User: What surface does this 94-residue minibinder cover on its target, a bacterial PTS sugar transporter subunit IIA?

Target: CEQGNEEVAFDEDDGIEEILSPIEGLQIELSEVEDEVFASGTIGNGMAIIPSKGEVVSPVNGTITTIFPTKHAIGITSDKGVEILIHVGLNTTMLDGKYYTTHMNAGDKVKKGDRIVSFDKDKIEGEGYSIVTPIILTNTNDL

Starting binder: DEEEKAKDRFFRTLIKLYEIFQKAIKGKDEEEKKDIAEDILFLMYFQLRRFVKNKEKLEELEQIVQNIKDDSLEVLYSKIEAIIKFAEALRKER

Modelled complex:
Amino acid sequence: CEQGNEEVAFDEDDGIEEILSPIEGLQIELSEVEDEVFASGTIGNGMAIIPSKGEVVSPVNGTITTIFPTKHAIGITSDKGVEILIHVGLNTTMLDGKYYTTHMNAGDKVKKGDRIVSFDKDKIEGEGYSIVTPIILTNTNDL
Amino acid sequence: DEEEKAKDRFFRTLIKLYEIFQKAIKGKDEEEKKDIAEDILFLMYFQLRRFVKNKEKLEELEQIVQNIKDDSLEVLYSKIEAIIKFAEALRKER
């Protein structure tokens, strides 16, 4: 269960939000990601996962805020207001959605474990792209 | 006001993202620059959208990120600058 790097109470009655890992794989520190956008903490705190499986599931109960047009990145807002960005791969915008399949749409309600996006990790890696997947809590410093 | 503090941190985040973008495109070919710009543009959009309360302004913001795969590099740069100006205007509305 991930609580993020920073325990920020939303109000006196809010509990700690449990966040399911959205991808099976090896967890690494966000600072270890070879991409300054993510490693610097500029867009938020979090972690990264080196996927063992090409499936992204919802880490929270909430609503899909956006899915990037290139399908490699998903924004989700939990029912408690935590905003989560899942960015599948590094520099994978260049694939223009190749090897990614969406199963849901922006605006859809989700529960923990709902499948949102599938990706063909072997083919993505085969074209020379990293599948390291940053998972960022983009508004926890605001809460 | 905690929302006002969040707007300040958000604006600093956008400026830092812009700086990272400018460094990241140095020495890249046109296709690489476009992909970096597209990713940065969407990340900026994702950060900004939670602070836009007016439906018409939110639709305007969403139009900036629509069809970005068809945009020239010059248009993408203009859109990044427009988002920053939009954010600056929003910040000043405190």

Model: Mainly through its first two helices, it covers a hydrophobic patch around target Val37, Ile43 and Phe68, bordered by His72, His87 and acidic residues such as Glu83 and Asp142. The structures and binding effects here, however plausible, are computed rather than measured.

User: In the binder, what do leucine 17 to glutamine, aspartate 39 to glutamate and glutamine 47 to tryptophan do to affinity?

Model: They reduce predicted affinity. Gln17 only grazes target Thr42 and Ile43, which leucine rested against. The longer Glu39 keeps hydrogen bonds to target His87 and Thr93 but loses His72. Trp47 trades a hydrogen bond to the target backbone for packing. Any of these could contribute, and the start remains the working design.

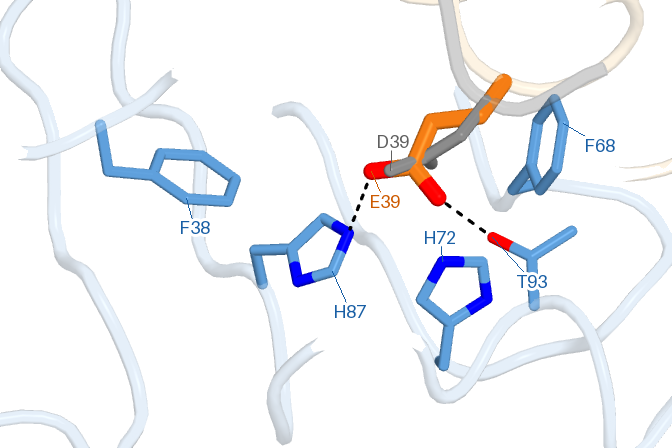
Aspartate 39 to glutamate near target His72, His87 and Thr93, with the old side chain gray, the new orange and target residues blue. Here and below, any dashes link polar atoms that lie close in one sampled model; the discussion ignores those that don't recur across predictions.

User: Describe the effect of lysine 16 to leucine, phenylalanine 42 to tyrosine and arginine 49 to tyrosine.

Model: Predicted affinity falls sharply. The original residues touch target Thr42, Phe68 and Pro69, and Thr65, respectively. The variant has no reliable placement, so contacts cannot identify the cause.

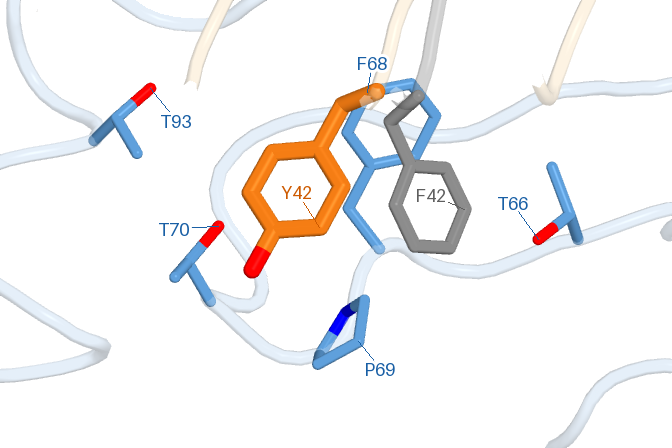
Phenylalanine 42 to tyrosine near target Phe68 and Pro69.

User: With arginine 50 to tyrosine and lysine 69 to glycine, is binding tighter or looser?

Model: Looser, by prediction, and the pose is uncertain. Binder Arg50 forms salt bridges with target Glu83 and Asp142, while Lys69 leans on target Asp96. Removing positive charges beside these acids plausibly hurts.

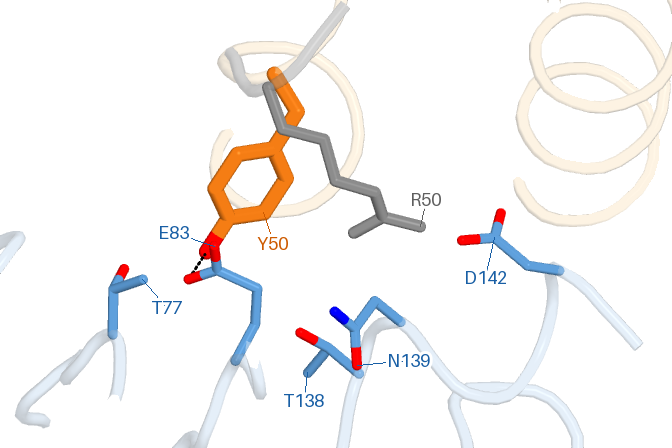
Arginine 50 to tyrosine near target Glu83 and Asp142.

User: Keep or cut alanine 6 to tyrosine with tyrosine 45 to asparagine?

Model: Cut; modelled binding worsens. Tyr6 only brushes target Asp142, where alanine sat close, and position 45 has no lasting contact either way. Binder Phe42 and Phe46 gain contacts, but Gln47 loses its hydrogen bond and Arg49 leaves target Thr65, suggesting a shifted fit.

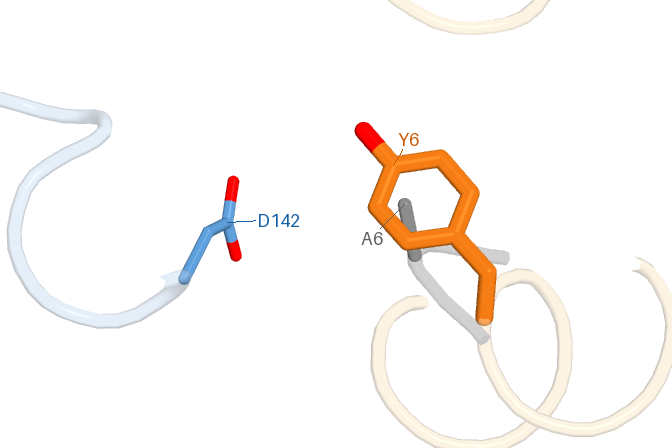
Alanine 6 to tyrosine beside target Asp142, with the old binder laid onto the new pose.

User: Do lysine 16 to phenylalanine and arginine 50 to tyrosine tend to improve or spoil binding?

Model: They are predicted to spoil it badly, with no dependable pose. Lys16 had touched target Thr42, and tyrosine again cannot supply the salt bridges of Arg50. That charge loss is a recurring suspect, though never tested alone.

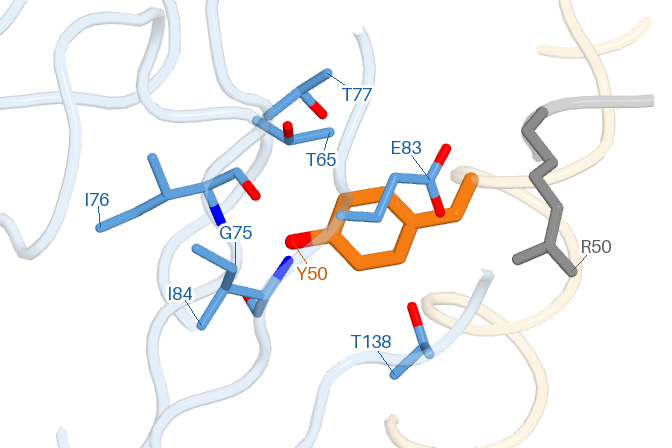
Arginine 50 to tyrosine near target Glu83, with the variant laid onto the earlier design's pose.

User: What do arginine 9 to asparagine and isoleucine 40 to leucine do?

Model: They leave predicted affinity about the same, so the working design stays. Asn9 gives up a salt bridge to target Asp142 and a hydrogen bond to the Asn141 backbone, and Leu40 leaves target Val37. New packing against target Thr93 and Ile84 may compensate.

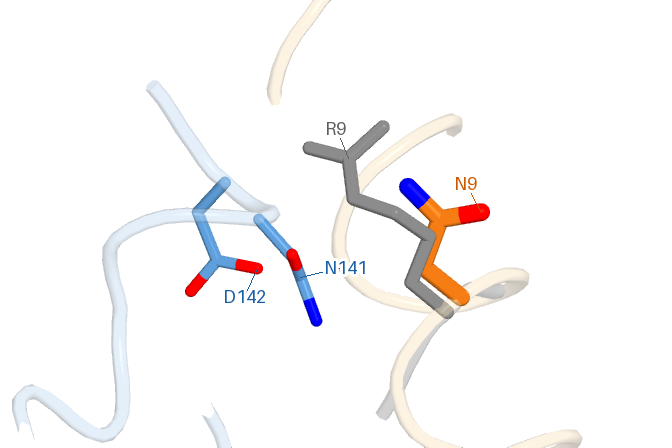
Arginine 9 to asparagine near target Asn141 and Asp142.

User: How does affinity change with arginine 49 to histidine and phenylalanine 51 to methionine?

Model: Predicted affinity falls. The shorter His49 scarcely reaches target Thr65, and Met51 loses phenylalanine's faint touch on target Asp142. Reach may matter at position 49, but these small changes explain little.

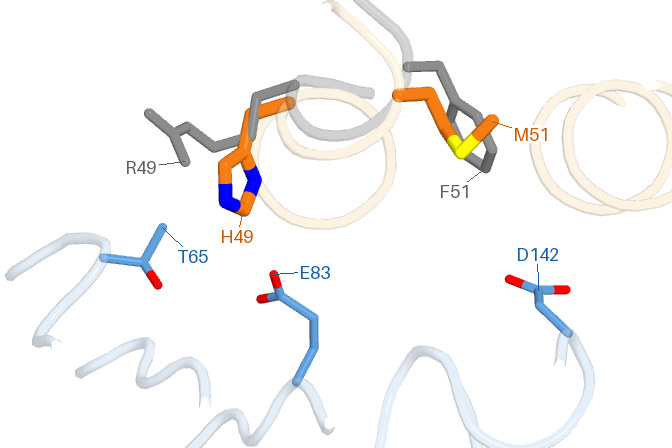
Arginine 49 to histidine and phenylalanine 51 to methionine near target Thr65, Glu83 and Asp142.

User: Tighter or looser with phenylalanine 21 to leucine, aspartate 35 to asparagine and lysine 69 to arginine?

Model: Much tighter, as modelled, and this becomes the working design. Arg69, in a binder loop, forms a salt bridge with target Asp96, which lysine merely touched, and lies against Pro69 and Thr70. Asn35 adds target Thr93 to its Met94 contact, and shedding a negative charge probably suits this acidic target. Position 21 makes no stable contact before or after. The three share the credit.

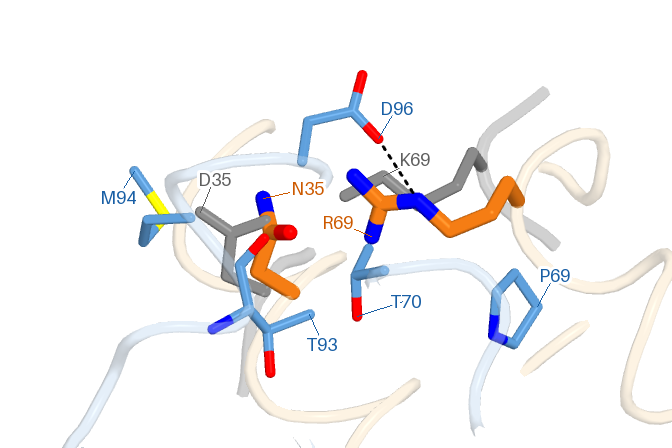
Lysine 69 to arginine and aspartate 35 to asparagine near target Pro69, Thr93, Met94 and Asp96.

User: What is your call on arginine 49 to valine with glutamine 66 to arginine?

Model: Cut; predicted binding worsens greatly. Val49 hardly meets target Thr65, and Arg66 loses glutamine's hydrogen bond to the target Ile67 backbone. Binder Leu43 also leaves target Leu85, so the disturbance seems to reach the hydrophobic center.

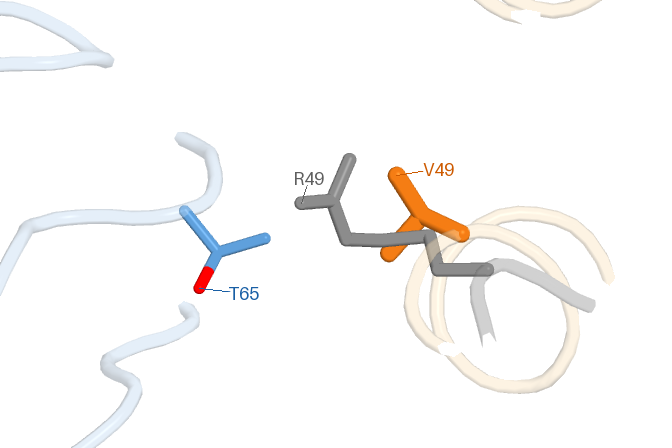
Arginine 49 to valine beside target Thr65.

User: Do phenylalanine 42 to tyrosine and leucine 43 to isoleucine improve or spoil binding?

Model: They improve it in the predictions, and both join the working design. On the second helix, Leu43 met only target Leu85, whereas isoleucine also reaches target Phe38, Ile43 and Phe68. Its branched shape appears to fit this hydrophobic patch better. Tyr42 keeps target Phe68 and exchanges Thr66 and Ala73 for Pro69. Neither substitution is isolated, but tyrosine, also present in the second round, is evidently tolerated in this setting.

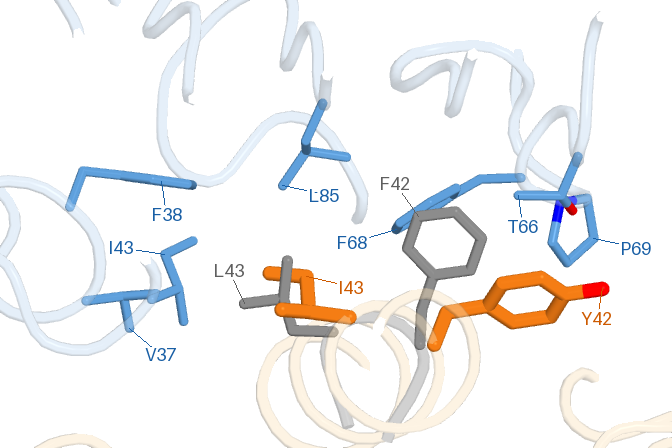
Leucine 43 to isoleucine and phenylalanine 42 to tyrosine near target Phe38, Ile43, Phe68 and Leu85.

User: What do lysine 16 to arginine and glutamate 59 to lysine do to affinity?

Model: Very little, by prediction, and neither is kept. Arg16 loosens the contact with target Thr42, while binder Thr13 gains a hydrogen bond to that residue's backbone. Position 59, on the third helix, stays out of contact, so extra positive charge alone seems insufficient.

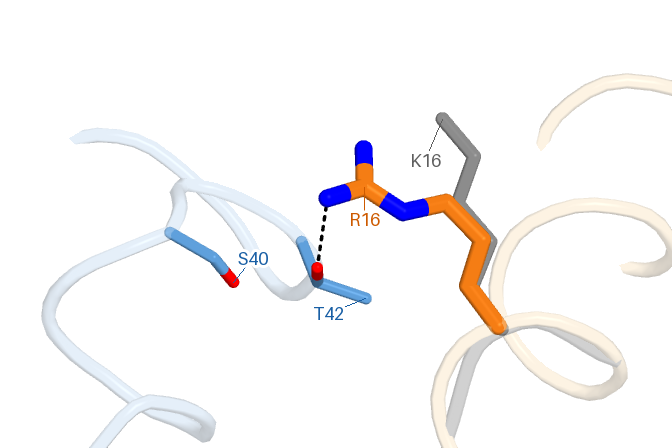
Lysine 16 to arginine near target Ser40 and Thr42.

User: Describe the effect of threonine 13 to arginine with alanine 24 to lysine.

Model: Predicted affinity rises, and both enter the working design. Thr13 simply rested on target Thr42; arginine hydrogen-bonds to the backbones of target Thr42, Ile43 and Thr138. Lys24 forms a salt bridge with target Asp35 and lies against Val37, where alanine had no lasting contact. Both long side chains apparently bridge gaps from the first helix to polar partners.

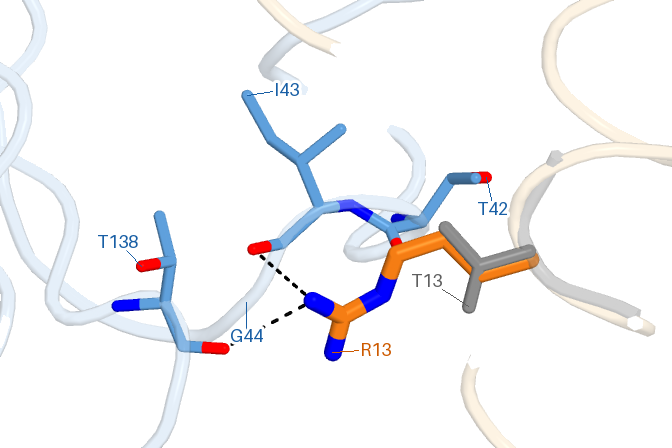
Threonine 13 to arginine near target Thr42, Ile43 and Thr138.

User: Tighter or looser with phenylalanine 10 to tyrosine and lysine 23 to arginine?

Model: Neither; predicted affinity roughly matches the working design, which stands. Tyr10 adds hydrogen bonds to target Asp142 and the Thr138 backbone, and Arg23 preserves the salt bridge to target Glu36. The new bonds may only replace ones made with water.

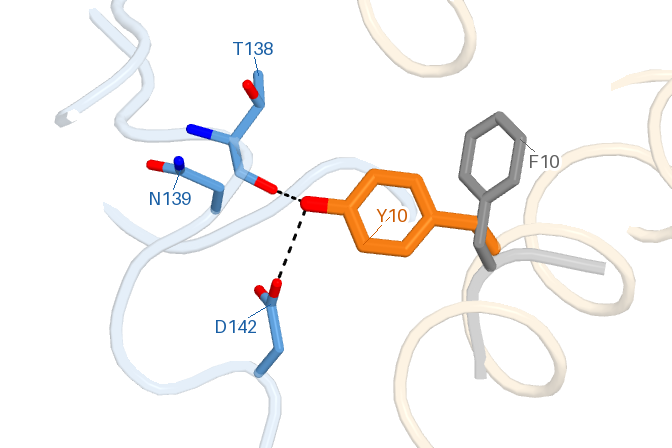
Phenylalanine 10 to tyrosine near target Thr138 and Asp142.

User: Keep or cut isoleucine 36 to valine with phenylalanine 46 to tryptophan?

Model: Cut; computed binding worsens. Val36 loses a faint contact with target Asn91. Trp46 covers much the same target strands as phenylalanine and hydrogen-bonds to Thr65, but binder Arg13 loses its bond to target Ile43, and binder Ile68 and Arg69 leave target Pro69. The larger ring may displace the binder.

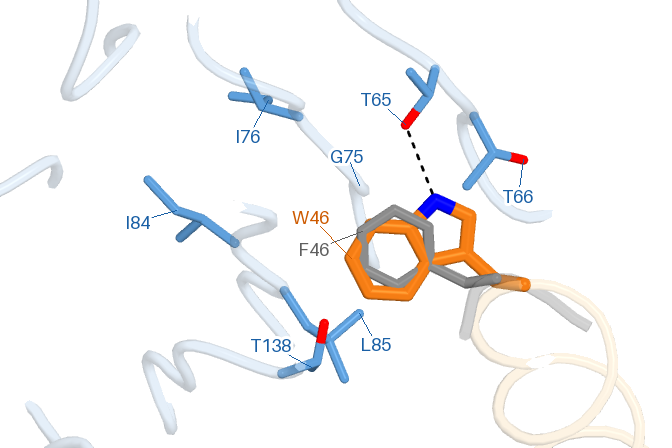
Phenylalanine 46 to tryptophan near target Thr65, Gly75, Ile84 and Leu85.

User: Do phenylalanine 46 to leucine and arginine 50 to glycine help or harm binding?

Model: They are expected to harm it. Leu46 loses target Thr66, Glu83 and Ile84, and Gly50 abandons the salt bridges to target Glu83 and Asp142. Binder Arg13 also loses hydrogen bonds. Phenylalanine may be the best-sized option at 46, although glycine, which tends to destabilize helices, could explain the drop.

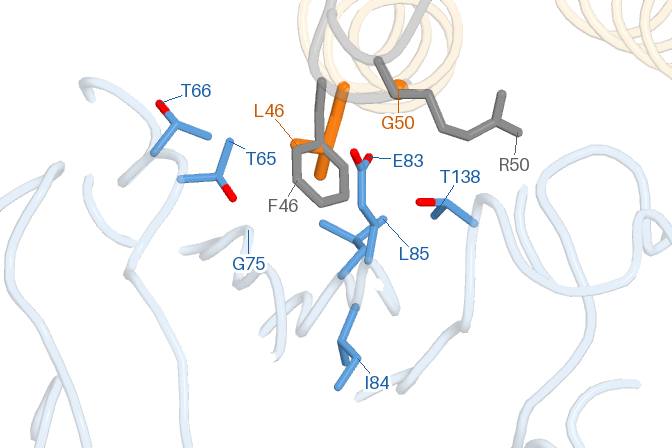
Phenylalanine 46 to leucine and arginine 50 to glycine near target Thr66, Glu83 and Ile84.

User: What do alanine 6 to methionine and isoleucine 25 to valine do?

Model: They leave predicted affinity essentially unchanged and are not adopted. Met6 touches target Asp142 as alanine does, and position 25 makes no stable contact. Extra length at 6 seems to add nothing.

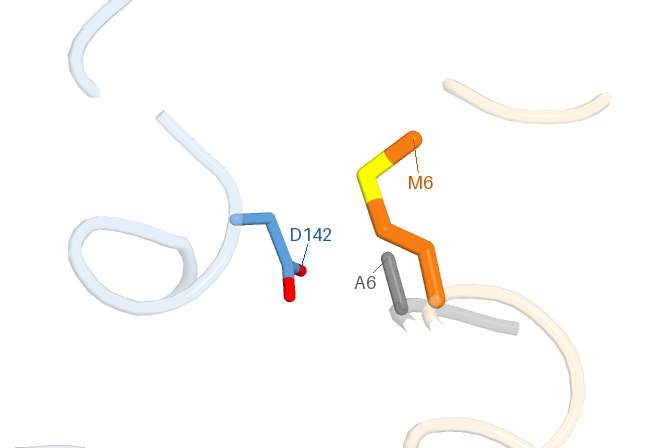
Alanine 6 to methionine beside target Asp142.

User: How does affinity change with isoleucine 20 to alanine, lysine 23 to histidine and glutamine 47 to isoleucine?

Model: Predicted affinity falls. Ala20 gives up most of the packing against target Glu36 and Val37, His23 swaps the Glu36 salt bridge for a hydrogen bond, and Ile47 only skims target Ile43 and Thr138. Binder Arg13 loses hydrogen bonds too, so the first helix probably sits less snugly.

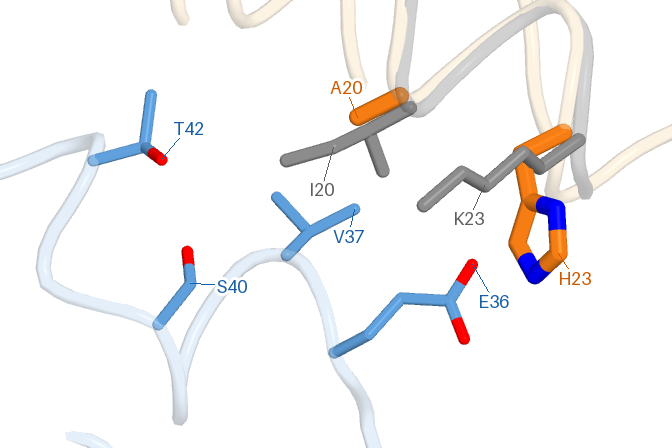
Isoleucine 20 to alanine and lysine 23 to histidine near target Glu36 and Val37.

User: Which design is best overall, and what does this target want?

Model: The working design from round twelve, with a confidently modelled interface and far better predicted binding than the start. It carries Arg13, Leu21, Lys24, Asn35, Tyr42, Ile43 and Arg69.

Final binder: DEEEKAKDRFFRRLIKLYEILQKKIKGKDEEEKKNIAEDILYIMYFQLRRFVKNKEKLEELEQIVQNIRDDSLEVLYSKIEAIIKFAEALRKER

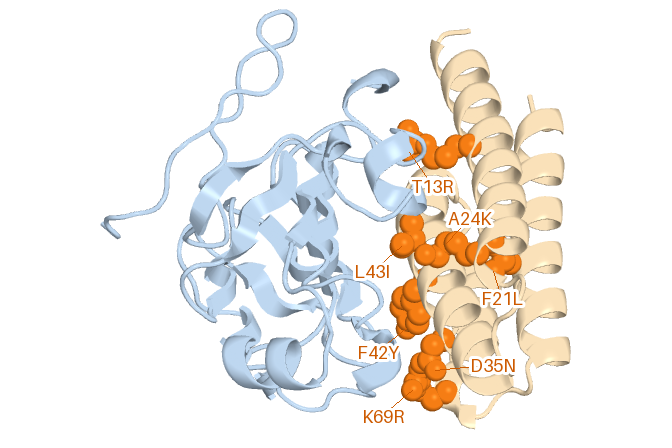
The final complex, with the target pale blue, the binder pale orange and side chains that differ from the start as orange spheres.

The predictions favor a closely fitted hydrophobic center on the binder: Ile43 against the target's Phe38 patch, Phe46 across its strands, an aromatic ring at 42, and Leu17 and Ile20 alongside. Short, acidic Asp39 suits the target's histidines, with neutral Asn35 nearby. Around the edge, they favor long, positive side chains with partners in reach: Arg13 for the target backbone, 23 and 24 for target Glu36 and Asp35, Arg50 for Glu83 and Asp142, and Arg69 for Asp96.

Because substitutions come in groups, the cautions are inferences. The predictions disfavor replacing binder Gln47, Arg49 or Arg50, resizing Phe46, shrinking Ile20, or putting hydrophobic residues at 16.